# Fitting a nanobody to the helices of a lactose-specific EIIA protein

A helical surface that mixes greasy and charged side chains sets a binder two tasks: covering the nonpolar parts, and finding partners for any polar groups it cuts off from water. This site on the PTS system lactose-specific EIIA component from Megamonas poses both. All structures and outcomes here are model predictions, not experimental findings.

Target sequence: MNTEKVAFDIISLAGDAKAELQKALKLAHEGKFAETQSLIDKASEQLQQAHKLQTQELLTREANGEKLSFNVLISHAQDYLMTTYTLKDVAVEIINLYQILKK

Starting nanobody: QVQLVESGGGLVQAGGSLRLSCAASGYITSILLSGWYRQAPGKERELVAGIIASDGKTYYADSVKGRFTISRDNAKNTVYLQMNSLKPEDTAVYYCAADAYLGGWNFYWGQGTQVTVSS

Computed backbone of the complex, before any changes:
Amino acid sequence: MNTEKVAFDIISLAGDAKAELQKALKLAHEGKFAETQSLIDKASEQLQQAHKLQTQELLTREANGEKLSFNVLISHAQDYLMTTYTLKDVAVEIINLYQILKK
Amino acid sequence: QVQLVESGGGLVQAGGSLRLSCAASGYITSILLSGWYRQAPGKERELVAGIIASDGKTYYADSVKGRFTISRDNAKNTVYLQMNSLKPEDTAVYYCAADAYLGGWNFYWGQGTQVTVSS
Repeated sequence: MNTEKVAFDIISLAGDAKAELQKALKLAHEGKFAETQSLIDKASEQLQQAHKLQTQELLTREANGEKLSFNVLISHAQDYLMTTYTLKDVAVEIINLYQILKK
Repeated sequence: QVQLVESGGGLVQAGGSLRLSCAASGYITSILLSGWYRQAPGKERELVAGIIASDGKTYYADSVKGRFTISRDNAKNTVYLQMNSLKPEDTAVYYCAADAYLGGWNFYWGQGTQVTVSS
């Protein structure tokens, strides 16, 4: 297992998801809703992949008796993942609001 | 806005060497990590080498260990990948990537540079 690789993978996946969500929000602000669902779906897929990596690396290591030590890079990666999940939930609600307001 | 620009790709014979460069432009206050990824036709993008700015710790994919070296010039916000003993299997588009702070943490990708290794 390589902790740095896991962190790089989580950050890149969550970072890509964040970019998709930011694009969806920008388009919704402009009243352009045609692509917003596909961007949200892509972000959700990327976050699920990142979450699977986190779960497999943490659960597998604990099941095998490994003691997990604090690592600032892993902590940063987990913060990235969790804050981007939150951004997705909020972005969905904001986009719904834009659709209602622009009827 | 942040732009990562790769250079140094090209055509090289097997056993040869190339040095890739990735210069960051724009208004960046810090970079936490930088990396090189590659994507061969029909394959998923893979992390090849990474470097953590805070302690200089590096990561290499098993397929490139001992042949590739990642390094960073903090003064120039530039990351390098020295690729030695190149093999046809190294043929891919190589992407620079960085996790950087600009009003928040964001992950940035370059547009890619083609590396082709002929036998």

Numbering is sequential along each chain, not by an antibody scheme. Residues belong to the nanobody unless marked as the target's. Each mutant is made from and compared with the working design, the best so far.

## CDR3 and CDR1

What does G104D do in CDR3?

Prediction: The calculation is essentially indifferent. G104 has no lasting contact with the target, whereas D104 forms a salt bridge with target K18. The charges match, but their attraction may only repay the cost of shedding water. The starting nanobody remains the working design.

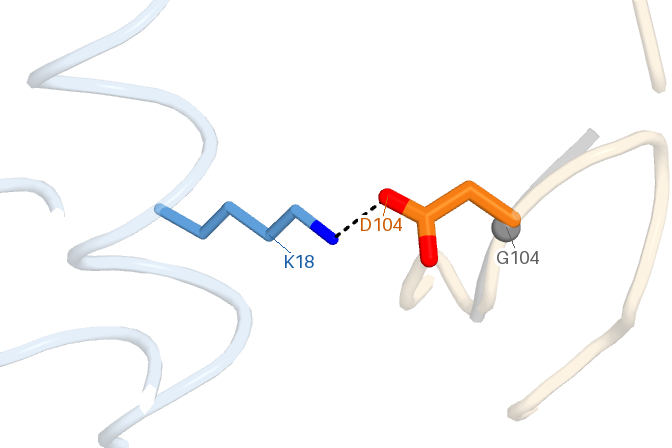
G104D beside target K18, with the old side chain in gray, the new one in orange and the target residue in blue. These views use one predicted model apiece and draw its polar contacts as dashes; the description keeps to bonds found in a majority of the models.

What if G104D comes with L32Y and S34M in CDR1?

Prediction: This mutant is favored by the calculation, and all three replacements enter the working design. D104 again pairs with target K18. Y32 lies against target H76 as leucine does, and M34, like serine, only grazes target F8. Elsewhere, framework Y37 gains a hydrogen bond to the backbone of target F8, and Y59 leaves target N2 and K5 for target F8 and L73. Since G104D alone is neutral, the larger CDR1 side chains probably contribute, perhaps by adjusting how the nanobody sits.

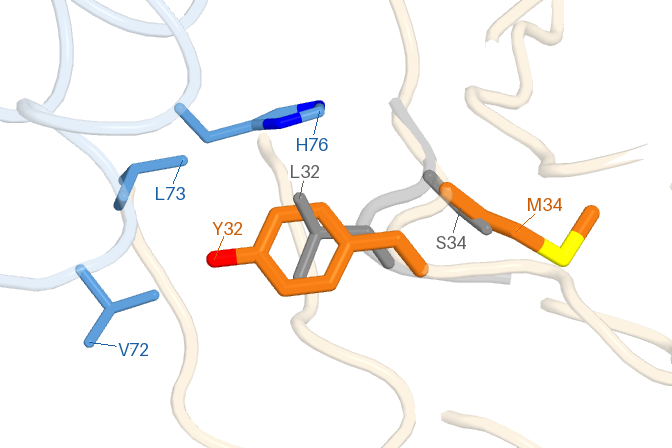
L32Y and S34M with target V72, L73 and H76.

How do Y32L, D99L and N106Q fare together?

Prediction: They are strongly disfavored. L32 still meets target H76. In CDR3, L99 keeps the packing against target I11 and Y80 but cannot make aspartate's hydrogen bonds to target H76 and Y80. Q106 loses asparagine's backbone hydrogen bond to target Y80. These polar losses plausibly outweigh a salt bridge gained between K57 and target E4, though no replacement is isolated.

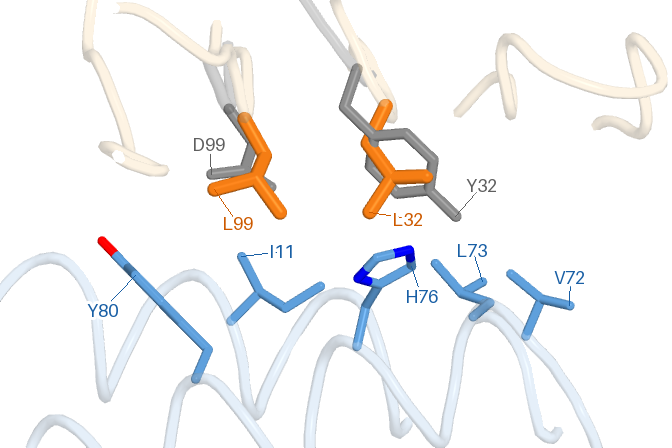
D99L and Y32L with target I11, H76 and Y80.

## CDR2 and the target's N-terminal helix

What follows from shortening two CDR2 side chains with K57S and Y59V?

Prediction: The result is about even, so neither is kept. Position 57 has no steady partner as lysine or serine. Y59 packs against target E4, F8 and L73, while V59 retains the first two and trades target L73 for K5. A small nonpolar side chain apparently can stand in for the ring.

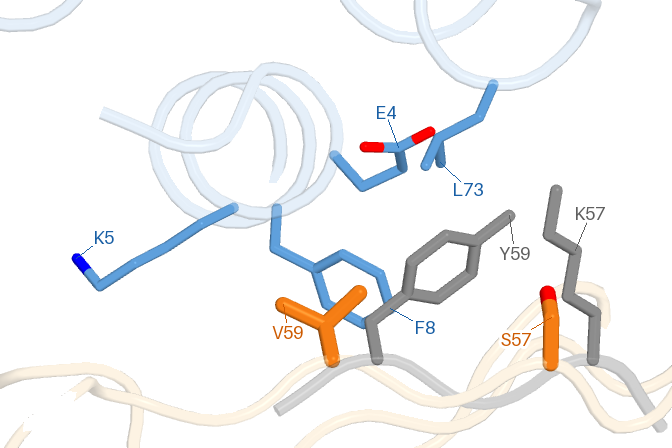
Y59V and K57S with target E4, K5, F8 and L73.

What about Y32I, I52L and Y59R?

Prediction: The calculation heavily disfavors this mutant and cannot place it reliably. In the working design, Y32 rests on target H76, I52 brushes target F8 and L73, and Y59 covers that same nonpolar pair. Arginine's charge may suit this patch poorly, especially near target K5, but there are no dependable new contacts to confirm it.

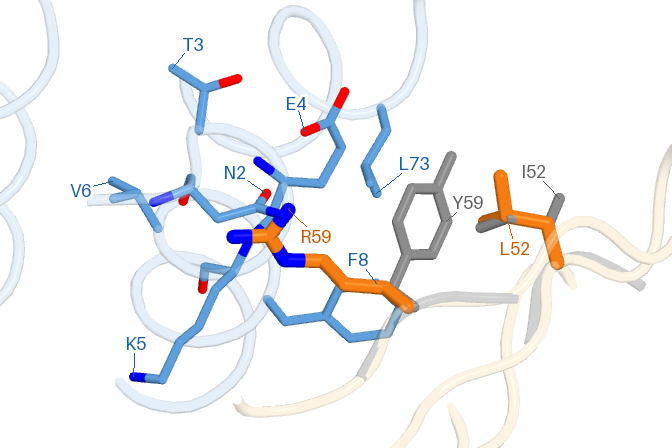
Y59R and I52L laid onto the working design's pose, near target E4, K5, F8 and L73.

How does Y59W do on its own?

Prediction: It is disfavored. W59 hydrogen-bonds to target N2 and packs against target N2, E4 and K5, giving up tyrosine's contacts with target F8 and L73. In the framework, Y37 loses its hold on target F8 and S12, and L47 parts from target K5. The larger ring seems to reach the chain's end at the expense of the fit along the helix.

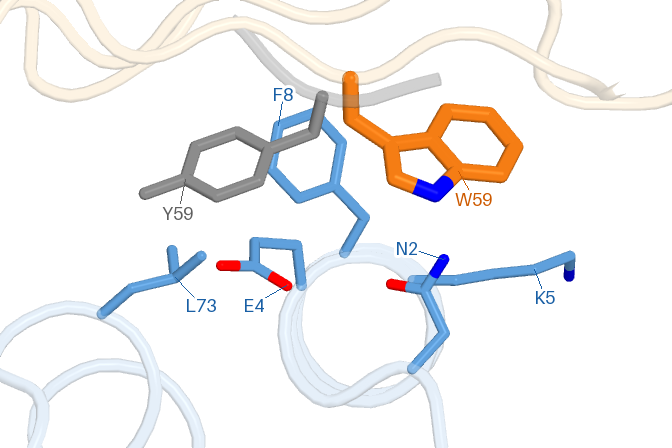
Y59W with target N2, E4, K5, F8 and L73.

## The loops around target F8, G15 and Y80

What happens with Y32V, N106D and F107Y?

Prediction: The trio is disfavored by a wide margin, with no trustworthy pose. Beforehand, Y32 contacts target H76, N106 and F107 make backbone hydrogen bonds to target Y80, and F107 lies over target I11, S12 and G15. Glycine lets a ring come close to a helix, so an added hydroxyl may lack room, although the other replacements could also be responsible.

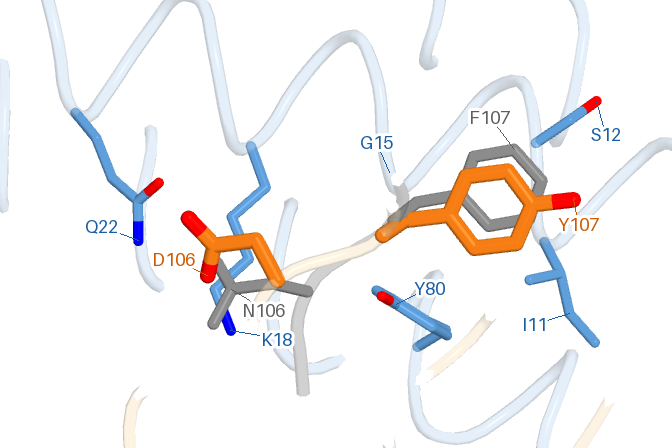
F107Y and N106D laid onto the working design's pose, with target I11, S12, G15 and Y80.

Where do I51L, Y59R and F107M lead?

Prediction: This mutant is sharply disfavored, and its placement is uncertain. I51 only skims target F8, but Y59 and F107 set rings against separate stretches of the helix, around target F8 and G15. Exchanging both for flexible chains may remove too much shaped packing.

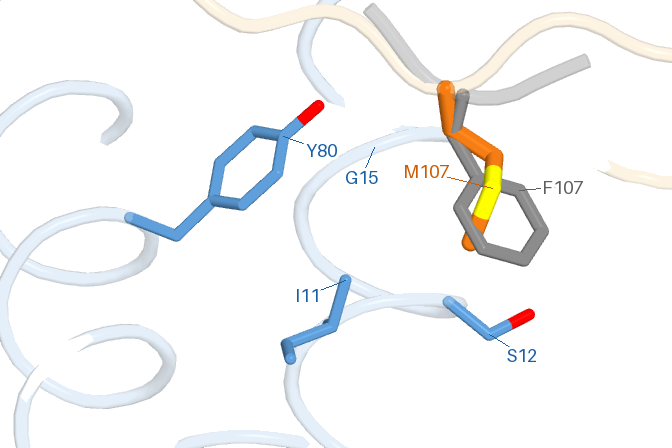
F107M with target I11, S12, G15 and Y80.

What is the effect of A53I in CDR2?

Prediction: The calculation favors it, and I53 joins the working design. Neither alanine nor isoleucine holds a contact with the target, so the contacts do not explain the gain. A branched side chain might steady the loop, but that is conjecture.

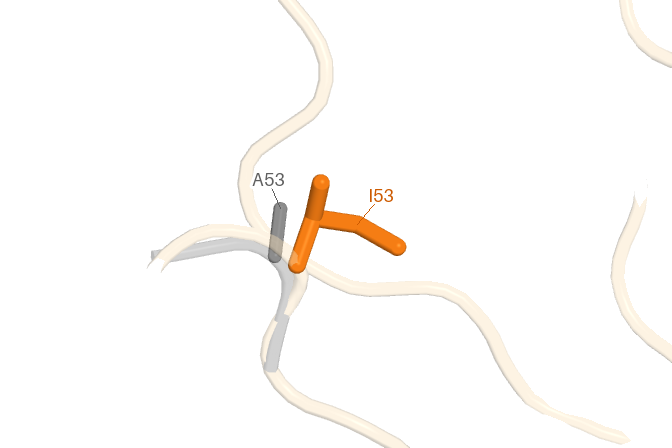
A53I, with no target residue close enough to be drawn.

How does the pair Y59L and D99F compare?

Prediction: It is strongly disfavored. L59 touches target E4 and K5 but lets go of target F8 and L73. F99 still packs against target I11 and Y80, without aspartate's hydrogen bonds to target H76 and Y80. W105 and N106 also lose contact with target Y80, suggesting that CDR3 sits less snugly, even though Y37 gains a hydrogen bond to target D9.

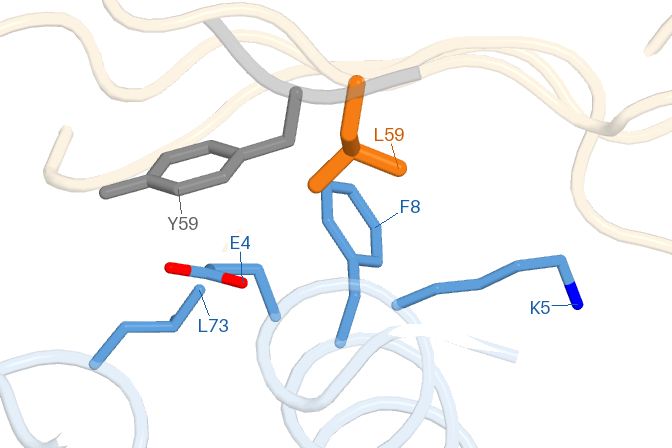
Y59L with target E4, K5, F8 and L73.

What comes of D99M, D104Y and F107H, all in CDR3?

Prediction: The mutant is greatly disfavored, and no reliable arrangement emerges. It removes the carboxylate that bonds to target H76 and Y80, removes the charge facing target K18, and makes the ring that covers target I11 more polar. Any of these could matter.

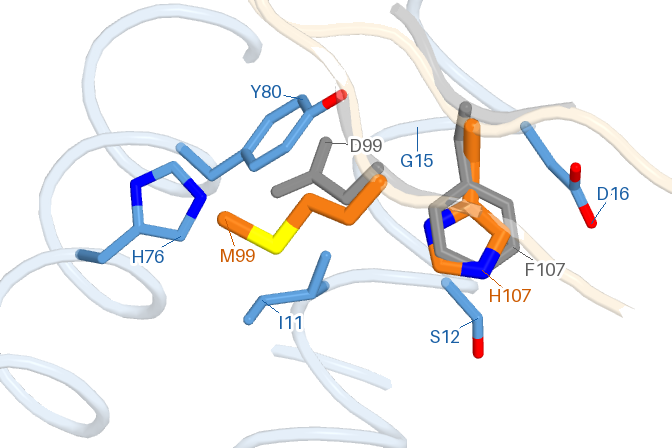
F107H and D99M laid onto the working design's pose, with target I11, G15, H76 and Y80.

And Y32P together with D99F?

Prediction: The calculation disfavors them strongly, leaving the pose unresolved. Proline removes the ring resting on target H76 and restricts the CDR1 backbone. Phenylalanine cannot reproduce D99's hydrogen bonds to target H76 and Y80, so the histidine may lose two partners at once.

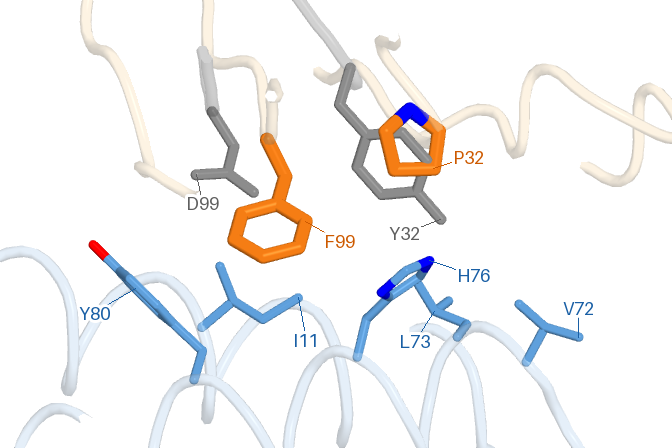
D99F and Y32P with target I11, L73, H76 and Y80.

What do L102V, D104G and F107L change?

Prediction: This combination is heavily disfavored. Position 102 stays clear of the target either way, and G104 gives up the salt bridge to target K18. L107 reaches target I11, S12 and G15 just as phenylalanine does, but D99 slips off target I11 and W109 off target S12. With G104D neutral in the starting design, the loss of the flat ring is a reasonable, unproven suspect.

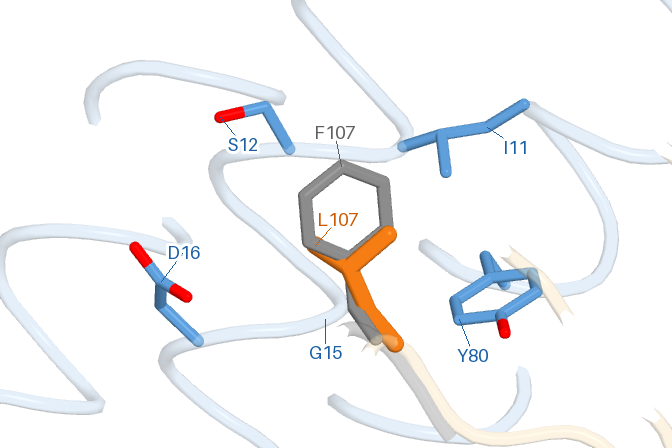
F107L with target I11, S12, G15, D16 and Y80.

What results from enlarging three residues with Y32W, G50V and F107Y?

Prediction: The mutant is disfavored by a large margin and has no dependable pose. In the working design, Y32 meets target H76, G50 sits just within reach of target F8, and F107 covers target I11, S12 and G15. Extra bulk at any of these spots could hold the surfaces apart.

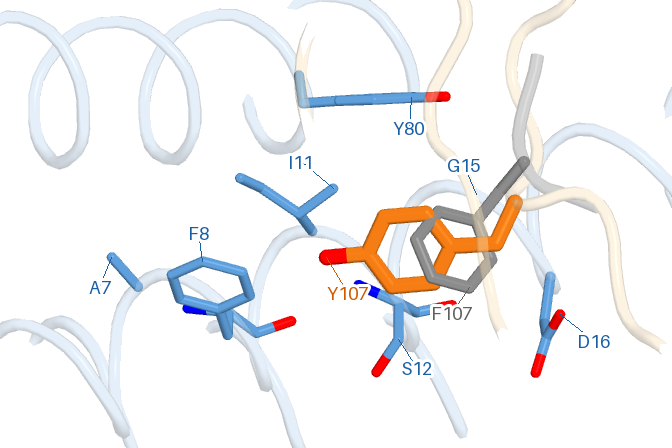
F107Y laid onto the working design's pose, with target F8, I11, S12 and G15.

## Position 59 and loop residues off the contact surface

How does Y59V fare alongside T29D in CDR1?

Prediction: The pair is favored by the calculation, and both replacements are carried forward. V59 again contacts target E4, K5 and F8, releasing target L73, which I52 now packs against. L47 gains a backbone hydrogen bond to target D9, while N106 loses its own to target Y80. Position 29 has no steady target contact before or after. Because Y59V with K57S is neutral in an earlier background, valine alone cannot be credited, and the contacts leave D29's role unexplained.

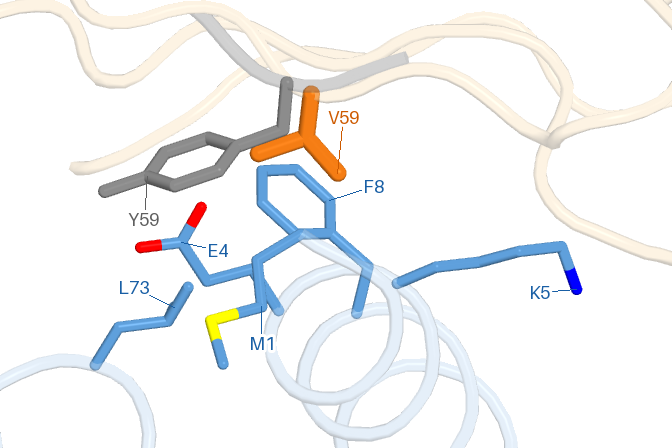
Y59V with target M1, E4, K5, F8 and L73.

What does Y101F do in CDR3?

Prediction: It is neither favored nor disfavored to any clear degree, so Y101 stays. Neither ring engages the target steadily, which may be why the hydroxyl matters little. F107 loses a backbone hydrogen bond to target Y80 without evident cost.

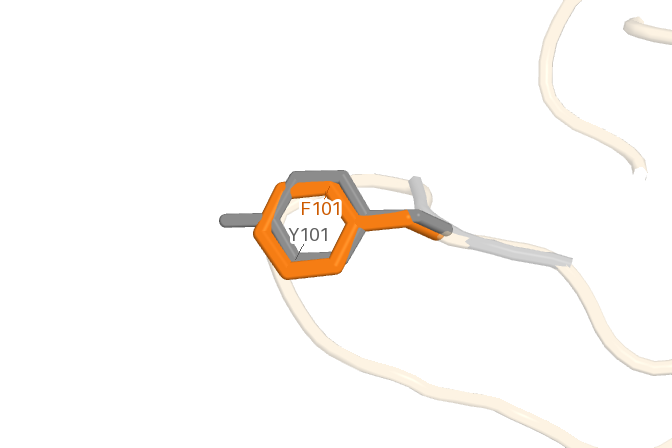
Y101F, with no target residue near enough to be shown.

## The whole interface

The best design carries T29D, L32Y, S34M, A53I, Y59V and G104D. It is strongly favored over the start, and its interface is predicted with moderate confidence.

Final sequence: QVQLVESGGGLVQAGGSLRLSCAASGYIDSIYLMGWYRQAPGKERELVAGIIISDGKTVYADSVKGRFTISRDNAKNTVYLQMNSLKPEDTAVYYCAADAYLGDWNFYWGQGTQVTVSS

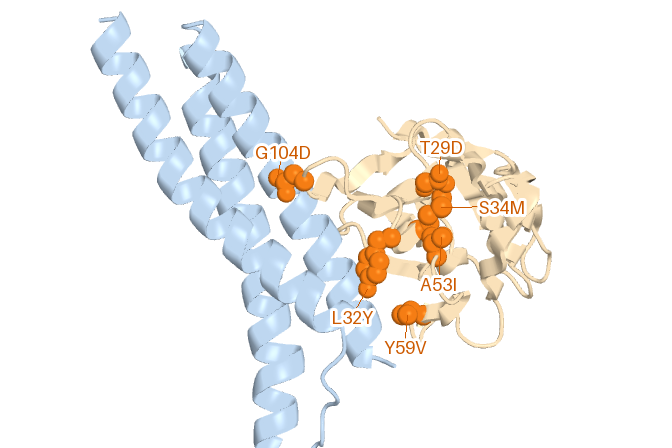
The final complex, with the target in pale blue, the nanobody in pale orange and side chains that differ from the start as orange spheres.

What does this target want from a binder?

In CDR3, the predictions favor aspartate at 99, hydrogen-bonded to target H76 and Y80, and phenylalanine at 107, lying over target I11, S12 and G15. Around them, Y32 and W105 set rings against target H76, D104 offers an acid to target K18, and framework W109 hydrogen-bonds to target D16.

Near target K5 and F8, the favored design uses nonpolar L33, L47 and V59, supported by a hydrogen bond from Y37 and a salt bridge from E46. Tyrosine also serves at 59, where it too reaches target F8. Away from direct contact, the predictions favor isoleucine at 53 and, together with V59, aspartate at 29.

They argue directly against tryptophan at 59. They also discourage arginine at 59, nonpolar residues at 99, and replacing Y32 or F107, though these warnings all rest on mutants with several replacements.